# Mutating an antibody Fv against UPF0235 protein E6K71_10640

The target was the bacterial UPF0235 protein E6K71_10640: MRLKLRVTPKSRADEIVGMREDGALHVRVSAAPESGKANDAVIRLLRQVLGLPGSAVRLKAGASSRDKWVELDGIDAAELTRRLGTDRT

The starting Fv, with heavy chain (HC) and light chain (LC) each numbered sequentially, was: VH: QVQLQQPGAELVKPGASVRLSCKASGYTFEDYAIYWVRQRPGQGLQSIGGIYLELDLKNFNERFKTKATLTVDKSSSIAYLQLNSLTSEDSAVYYCTRTGPASPDSKDYYWGQGTLVTVSA VL: DIQMTQTTSSLSASLGDRVTISCRASQDIDDELNWYQQKPDGTVKLLIYYANNLQSGVSSRFSGSGSGTDYSLTIKNLEQEDIATYFCQQSYQTSSTFGGGTKLEIK

Predicted structure:
């Protein structure tokens, strides 16, 4: 499945903030945006929070942007919402 | 072309409920979030909450989490805002809006024309 | 919640003028700031996103600036169609908040 992200680098900690009103999941990482460090931190955080193997989270678009799209394997929308701890529709 | 169609007005009594519709067209409905904003007379805008169709998720402004219910009919491409236990303070224009998916290169924002809700005894 | 303050509630200017509308956040919002135009008929349009990015289809007469807690919208070469109320919005939190608006009138 595809997941839209808004990423804030140089934050105090790596955390999932929640779903934004624009439909992107807001993610904060402490890593700087340079040299792909923020991208690696985002992927690592999503793998950890969602319990997914390393190749199951892939950056698909927005490598140099705060607006990113990732592909998630082995998870559907219902399971994603459960693991994020957010309310379902 | 993207359009969000809302009825022009609703007249309701205090204590009642109302369900406001937002008919989306001109795009793939399930690919975007719909969120709702209200504007009381002579006031600024207040965010109510959003529904994220791809993820079946809701996010409410804390003030509205018991006042409002968000639902969709995916087959008809209609988003709904239900307002409960209406008082005169709920009299406002209610807008539906669509944002996302934002591409890395642009933001696509669209607003409905708004529905005027009047709560009167 | 983050409070967004537009201290100027109304502003009068002449055609061709340059005007600046200010918006202050109660905390740093890391450029997660949008500007909207609401015409007298109630229609709303996004002008600026992420503090200084011009939305597609919006006149280059509009520009955004600022950072941290202090942000501004500038309209140059003011035209009759610019009569509207202008709102800032923070999108830093999962629940956004709006400024109270600045009504622009042409004298």
């Amino acid at each position: 499945m595809r997941l839209k992200l808004r990423v804030t680098p140089k934050s105090r900690a790596d955390e999932i903030v929640g779903m934004r009103e624009d439909g992107a999941l807001h993610v904060r990482v402490s890593a700087a945006p340079e040299s792909g460090k923020a991208n690696d931190a985002v992927i690592r955080l999503l793998r950890q929070v969602l319990g997914l193997p390393g190749s199951a989270v892939r950056l698909k678009a927005g490598a140099s942007s705060r607006d990113k799209w990732v592909e998630l394997d082995g998870i559907d929308a219902a399971e994603l919402t459960r693991r994020l701890g957010t309310d379902r529709t | 072309q993207v359009q969000l169609q809302q009825p022009g007005a609703e007249l309701v009594k205090p204590g009642a409920s109302v369900r406001l519709s937002c008919k989306a067209s001109g795009y793939t409905f399930e690919d975007y979030a719909i969120y709702w904003v209200r504007q009381r007379p002579g006031q600024g805008l207040q965010s109510i909450g959003g529904i994220y169709l791809e993820l079946d998720l809701k996010n409410f402004n804390e003030r509205f989490k018991t006042k409002a219910t968000l639902t969709v009919d995916k087959s008809s491409s209609i988003a709904y805002l239900q307002l409960n236990s209406l008082t005169s303070e709920d009299s406002a224009v209610y807008y539906c809006t669509r944002t996302g998916p934002a591409s890395p290169d642009s933001k696509d924002y669209y607003w409905g024309q708004g529905t005027l809700v009047t709560v009167s005894a | 919640d983050i409070q967004m303050t537009q201290t100027t509630s109304s502003l009068s200017a002449s055609l061709g003028d340059r005007v600046t509308i200010s918006c202050r956040a109660s905390q740093d919002i890391d450029d997660e700031l949008n500007w909207y135009q609401q015409k007298p008929d109630g229609t709303v349009k996004l002008l600026i996103y992420y503090a200084n990015n011009l939305q597609s289809g919006v006149s280059s007469r509009f520009s955004g600036s600022g950072s941290g807690t202090d942000y501004s919208l500038t309209i140059k070469n003011l035209e009759q169609e610019d009569i509207a109320t202008y709102f800032c919005q923070q999108s830093y939190q999962t629940s956004s908040t709006f400024g109270g608006g600045t009504k622009l009138e042409i004298k």

All structures and binding changes here came from a prediction model and its rating of each variant's interface, not from measurement.

## Trial 1: HC A33K + HC P101D

The predicted effect of HC A33K + HC P101D was strongly negative. In the starting design, HC A33 in CDR-H1 had grazed target E21, D22 and G23, while HC P101 in CDR-H3 had rested against target K4. The variant could not be placed reliably on the target. A long lysine may have crowded the space around the alanine, but neither mutation could be blamed individually.

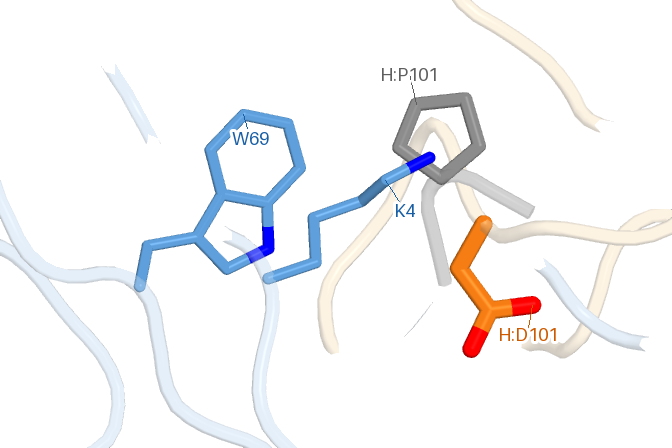
HC P101D laid onto the earlier pose near target K4 and W69, with the old side chain gray, the new one orange and target residues blue. Dashes in these pictures mark polar contacts in a single prediction; a bond that most other predictions lack is treated as absent in the text.

## Trial 2: HC D56N

HC D56N was predicted to be tolerated, scoring about level with the starting design. The CDR-H2 aspartate had made no consistent contact, and the asparagine only brushed target R88, suggesting that this charge mattered little. Elsewhere, HC P104 gained packing with target W69, while HC P101 left target K4 and HC K107 lost its salt bridge to target D67. The starting design remained the current lead.

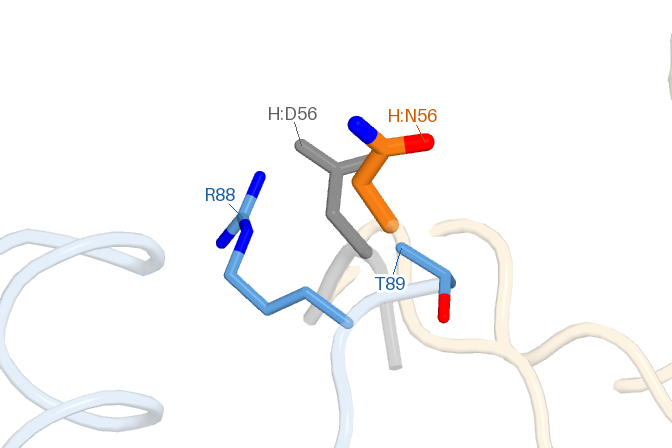
HC D56N beside target R88 and T89.

## Trial 3: HC Y52I

Predicted affinity rose with HC Y52I, which became the current lead. The CDR-H2 tyrosine had lain across target M19 through G23, hydrogen bonding to the backbone of R20. Isoleucine kept only the packing with target M19 and G23.

The smaller hydrophobic side chain may have let neighboring residues settle better: HC E54 gained a salt bridge to target K4, HC L57 reached target R88, and HC P104 met target W69. These gains apparently outweighed the losses, which included packing with target K4, D22 and L80.

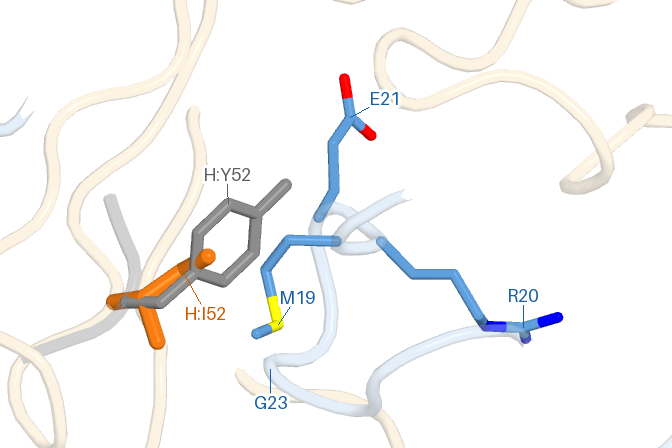
HC Y52I with target M19, R20, E21 and G23.

## Trial 4: HC P101I + HC D105G + LC T94A

HC P101I + HC D105G + LC T94A left predicted affinity essentially unchanged. HC I101 exchanged the proline's packing on target D67 and W69 for packing on D22 and a backbone hydrogen bond to K4. HC G105 removed a like-charge approach to target D67 and bonded to it through the backbone, but gave up a hydrogen bond to target S65.

In CDR-L3, LC A94 lost the threonine's packing on target G18 and M19 and its backbone bond with E21. Gains and losses may have cancelled, and the mutations were not kept.

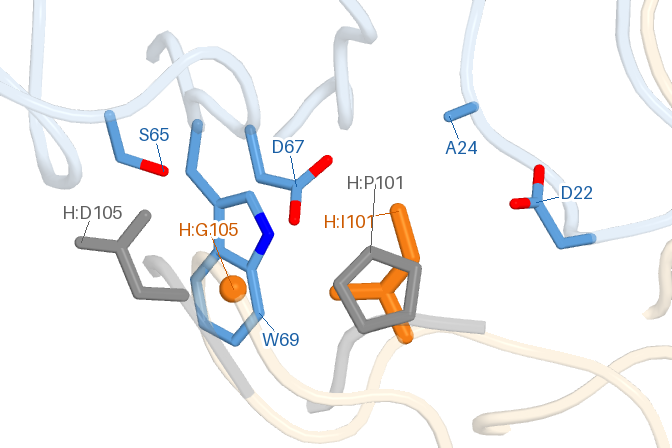
HC P101I + HC D105G with target D22, A24, S65, D67 and W69.

## Trial 5: HC Y35F + HC P101I + LC S95P

The combination HC Y35F + HC P101I + LC S95P was superior by the score and became the current lead. HC F35 leaned on target E21 as the tyrosine had, and LC P95, like the serine, hardly reached it.

HC I101 retained packing on target D67 and W69 while adding a backbone hydrogen bond to K4. Unlike proline, isoleucine has a backbone NH to donate, which might explain that bond. HC E54 also gained a salt bridge to target R2. Both bonds had appeared in trial 4 without a net benefit, however, so the credit belonged to the combination.

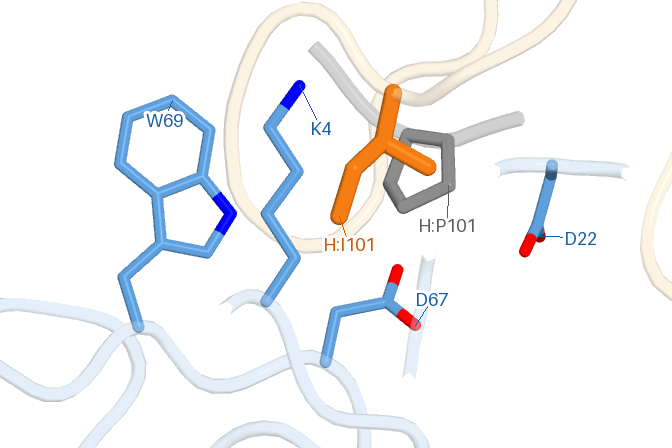
HC P101I among target K4, D22, D67 and W69.

## Trial 6: HC A33R + HC P104R + LC E32D

HC A33R + HC P104R + LC E32D was predicted to be severely damaging, and no dependable binding pose emerged. In the current lead, HC A33 sat at the edge of target E21, HC P104 lay against target A61, G62 and D67, and LC E32 formed salt bridges with target R6 and R20. Bulky arginines may have fitted poorly where compact residues had been, though the individual effects could not be separated.

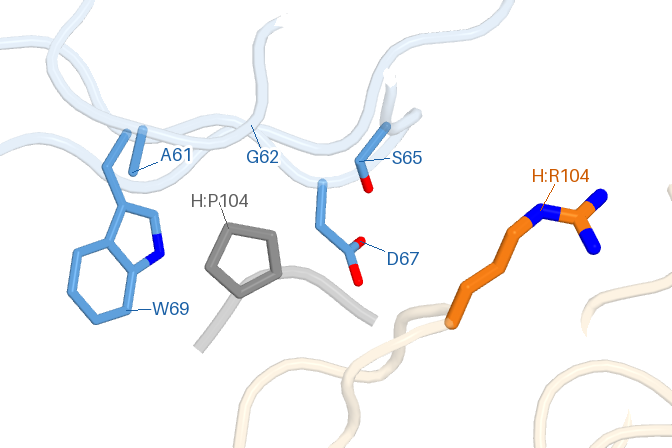
HC P104R laid onto the earlier pose near target A61, G62, S65, D67 and W69.

## Trial 7: LC Y50F + LC S96V

With LC Y50F + LC S96V, predicted affinity fell sharply. Each mutation removed a hydroxyl facing an acidic target residue. LC F50 in CDR-L2 packed on target R6 and R66 but lost the tyrosine's packing and hydrogen bond with D67. LC V96 in CDR-L3 merely touched target E21, which serine had hydrogen bonded through both backbone and side chain. Nonpolar contact seemed a poor substitute for those bonds, and the pair was dropped.

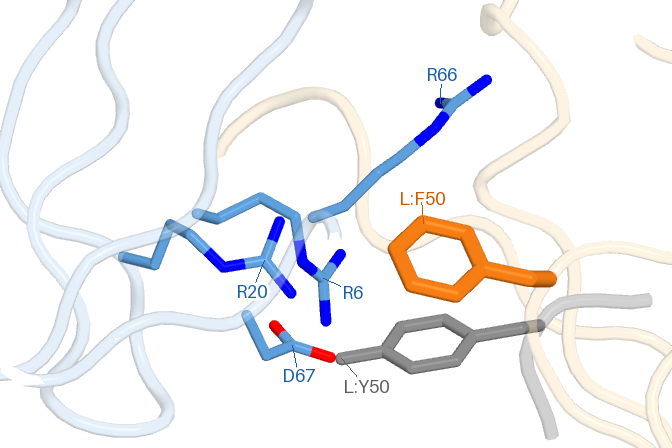
LC Y50F with target R6, R20, R66 and D67.

## Trial 8: LC Y50F

On its own, LC Y50F was predicted to diminish binding. The ring stayed against target R6 but again lost target D67, pointing to the tyrosine hydroxyl as a useful anchor. A new salt bridge from HC K107 to target D22 did not compensate. The decline was smaller than in trial 7, suggesting that LC S96V had added its own cost there.

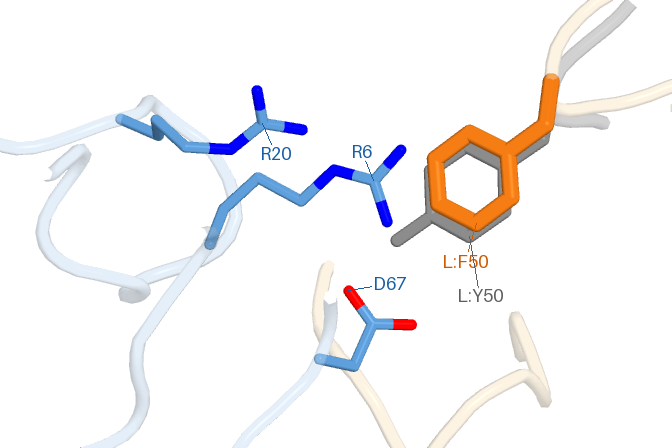
LC Y50F near target R6, R20 and D67.

## Trial 9: HC L57M + HC I101L + HC P104H

HC L57M + HC I101L + HC P104H scored as inferior to the current lead. HC M57 kept the contact with target M19 and added T81, but CDR-H3 loosened. HC L101 packed on target K4 while losing the backbone bond to it and the packing on D67 and W69. HC H104 found no stable partner, and neighboring HC D105 lost its hydrogen bonds to target S65 and D67. The CDR-H3 changes were the likelier cause.

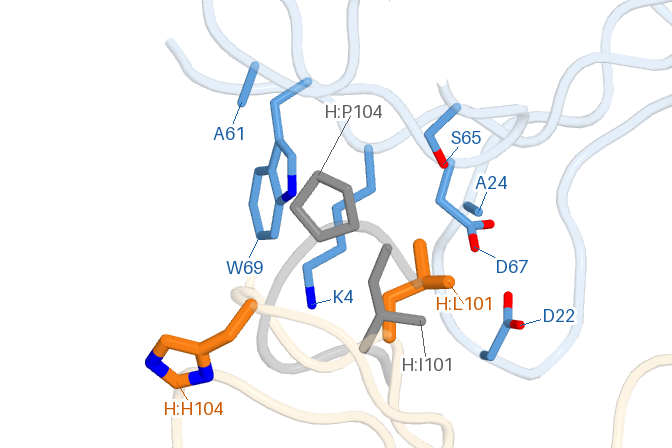
HC I101L + HC P104H with target K4, D22, A24, A61, S65, D67 and W69.

## Trial 10: HC D31G + LC E32I + LC S96H

The predicted effect of HC D31G + LC E32I + LC S96H was heavily negative, with the pose left uncertain. The original residues had all made polar contacts: HC D31 through its backbone to target K4, LC E32 to target R6 and R20, and LC S96 to target E21. Isoleucine could not pair with the arginines, and histidine may have been too large for the serine's place, but no single cause was isolated.

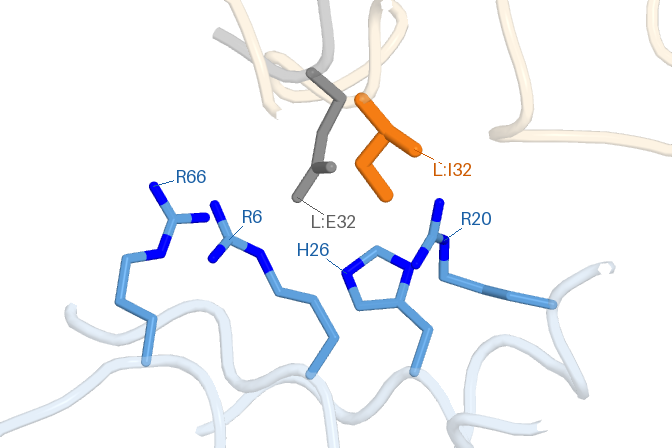
LC E32I near target R6, R20, H26 and R66.

## Trial 11: HC L55R

HC L55R alone sent predicted affinity steeply down. The CDR-H2 leucine had packed against M19 on a target strand. Arginine abandoned that contact and hydrogen bonded to the backbone of target R2 instead. The site probably needed hydrophobic packing, and a positive charge near target R2 and K4 may also have been unwelcome.

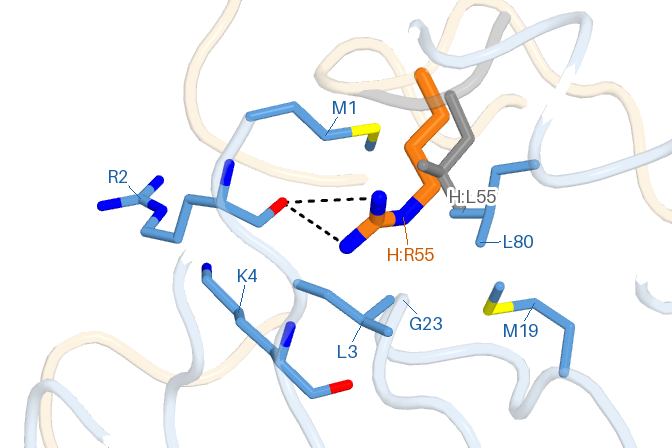
HC L55R among target M1, R2, L3, K4, M19, G23 and L80.

## Trial 12: LC Q55E + LC S91L

LC Q55E + LC S91L was predicted to diminish binding. LC position 55 made no lasting contact with either side chain, and LC L91 preserved the serine's backbone hydrogen bond to target R20. These local contacts did not explain the decline. An indirect effect was possible, since HC D105 lost its bonds to target S65 and D67, although salt bridges formed elsewhere with target D22 and R66.

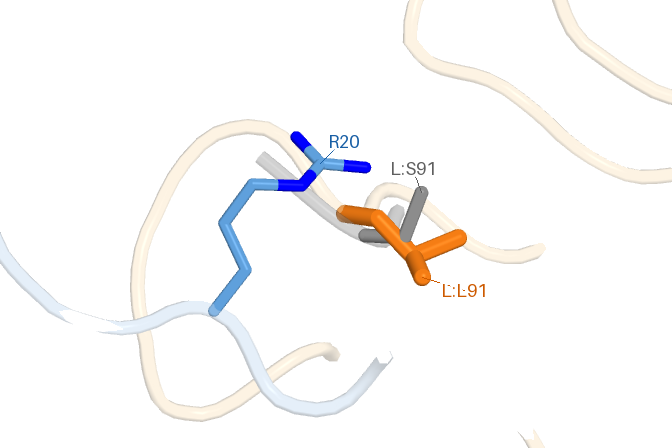
LC S91L beside target R20.

## Trial 13: LC Y50K

LC Y50K proved inferior by the score. Lysine formed a salt bridge with target D67, but it gave up the ring's packing and brought a positive charge close to target R6. Together with trial 8, this suggested that tyrosine suited the site by serving both neighbors, with a ring for the arginine and a hydroxyl for the aspartate.

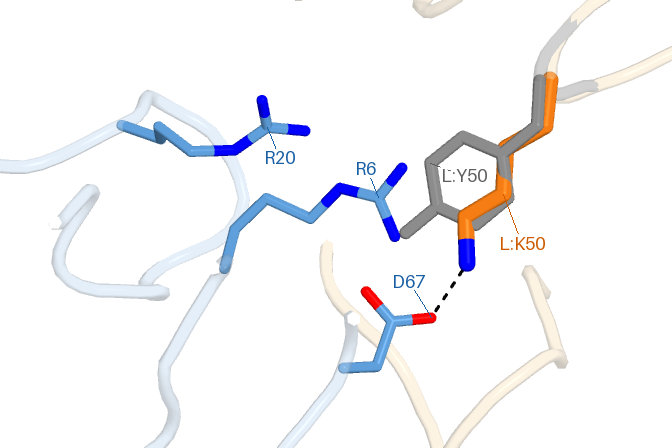
LC Y50K with target R6, R20 and D67.

## Trial 14: HC P104S

For HC P104S, the model predicted a large fall in affinity. Serine kept none of the proline's packing on target A61, G62 and D67, and HC D105 lost its backbone bond to target D67. Proline probably supplied both a compact nonpolar surface and a constraint on loop shape, consistent with the poor results of the combinations carrying arginine or histidine here.

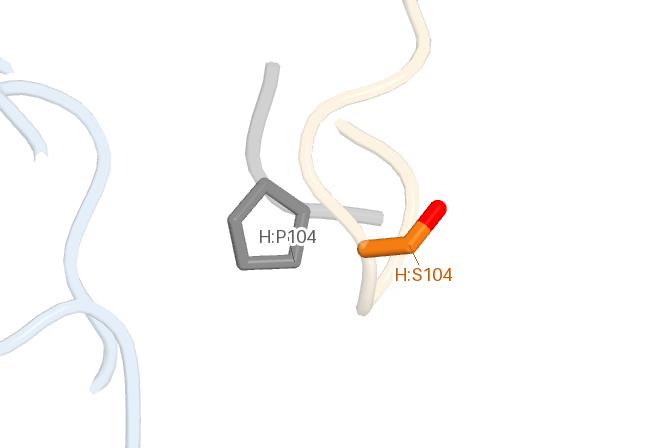
HC P104S, with the old binder laid onto the new pose and no target residue near enough to draw.

## Trial 15: HC T99I + LC E32D

HC T99I + LC E32D was predicted to be advantageous and became the current lead. HC I99 traded a hydrogen bond to the backbone of target E21 for packing on E21 and D22. The shorter LC D32 kept the salt bridge to target R20 but lost R6. Nearby, HC N59 gained packing on target E21 as framework residue HC S47 lost its hydrogen bond there.

Closer packing around this target loop may have driven the gain, though neither mutation was tested alone. The result also made LC E32D an unlikely sole cause of the collapse in trial 6.

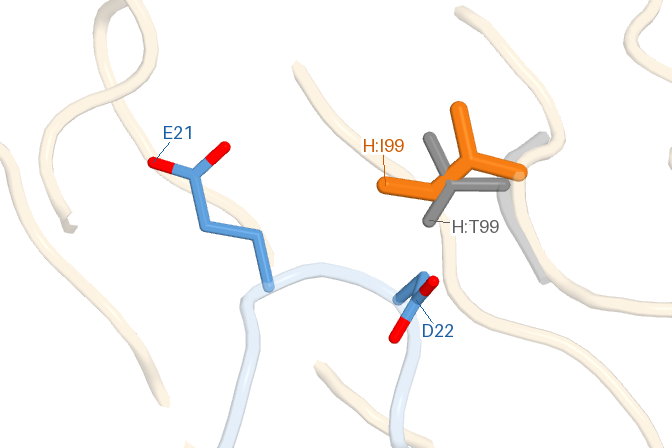
HC T99I against target E21 and D22.

## The final design

The best design overall came from trial 15 and carried HC Y35F + HC Y52I + HC T99I + HC P101I + LC E32D + LC S95P. It was far superior to the start by the score, with a confidently predicted interface.

Its sequence was: VH: QVQLQQPGAELVKPGASVRLSCKASGYTFEDYAIFWVRQRPGQGLQSIGGIILELDLKNFNERFKTKATLTVDKSSSIAYLQLNSLTSEDSAVYYCTRIGIASPDSKDYYWGQGTLVTVSA VL: DIQMTQTTSSLSASLGDRVTISCRASQDIDDDLNWYQQKPDGTVKLLIYYANNLQSGVSSRFSGSGSGTDYSLTIKNLEQEDIATYFCQQSYQTPSTFGGGTKLEIK

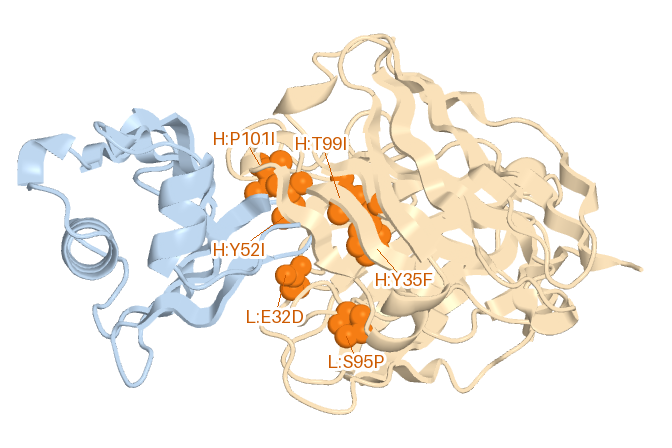
The final complex, with the target pale blue, the binder pale orange and side chains that differ from the start as orange spheres.

## What the predictions favor against this target

The predictions favored hydrophobic side chains along target M19 through G23: isoleucine at HC 52 and leucine at HC 55 against M19, with HC F35 and HC I99, each introduced in a combination, against the E21 loop. Around target D67, they favored HC P104 for packing and LC Y50 for both ring and hydroxyl, accompanied by HC I101 with its backbone bond to target K4.

Polar contacts completed the modelled interface. Acidic HC D31 and HC E54 faced target R2 and K4, LC D30 and LC D32 paired with target R66 and R20 respectively, and the small LC S96 hydrogen bonded to target E21.

The clearest changes to avoid were arginine at HC 55, serine at HC 104, and phenylalanine or lysine at LC 50. Long basic residues at HC 33, removal of the acid at LC 32 and replacement of LC S96 also looked unfavorable, though only on the evidence of combined mutations.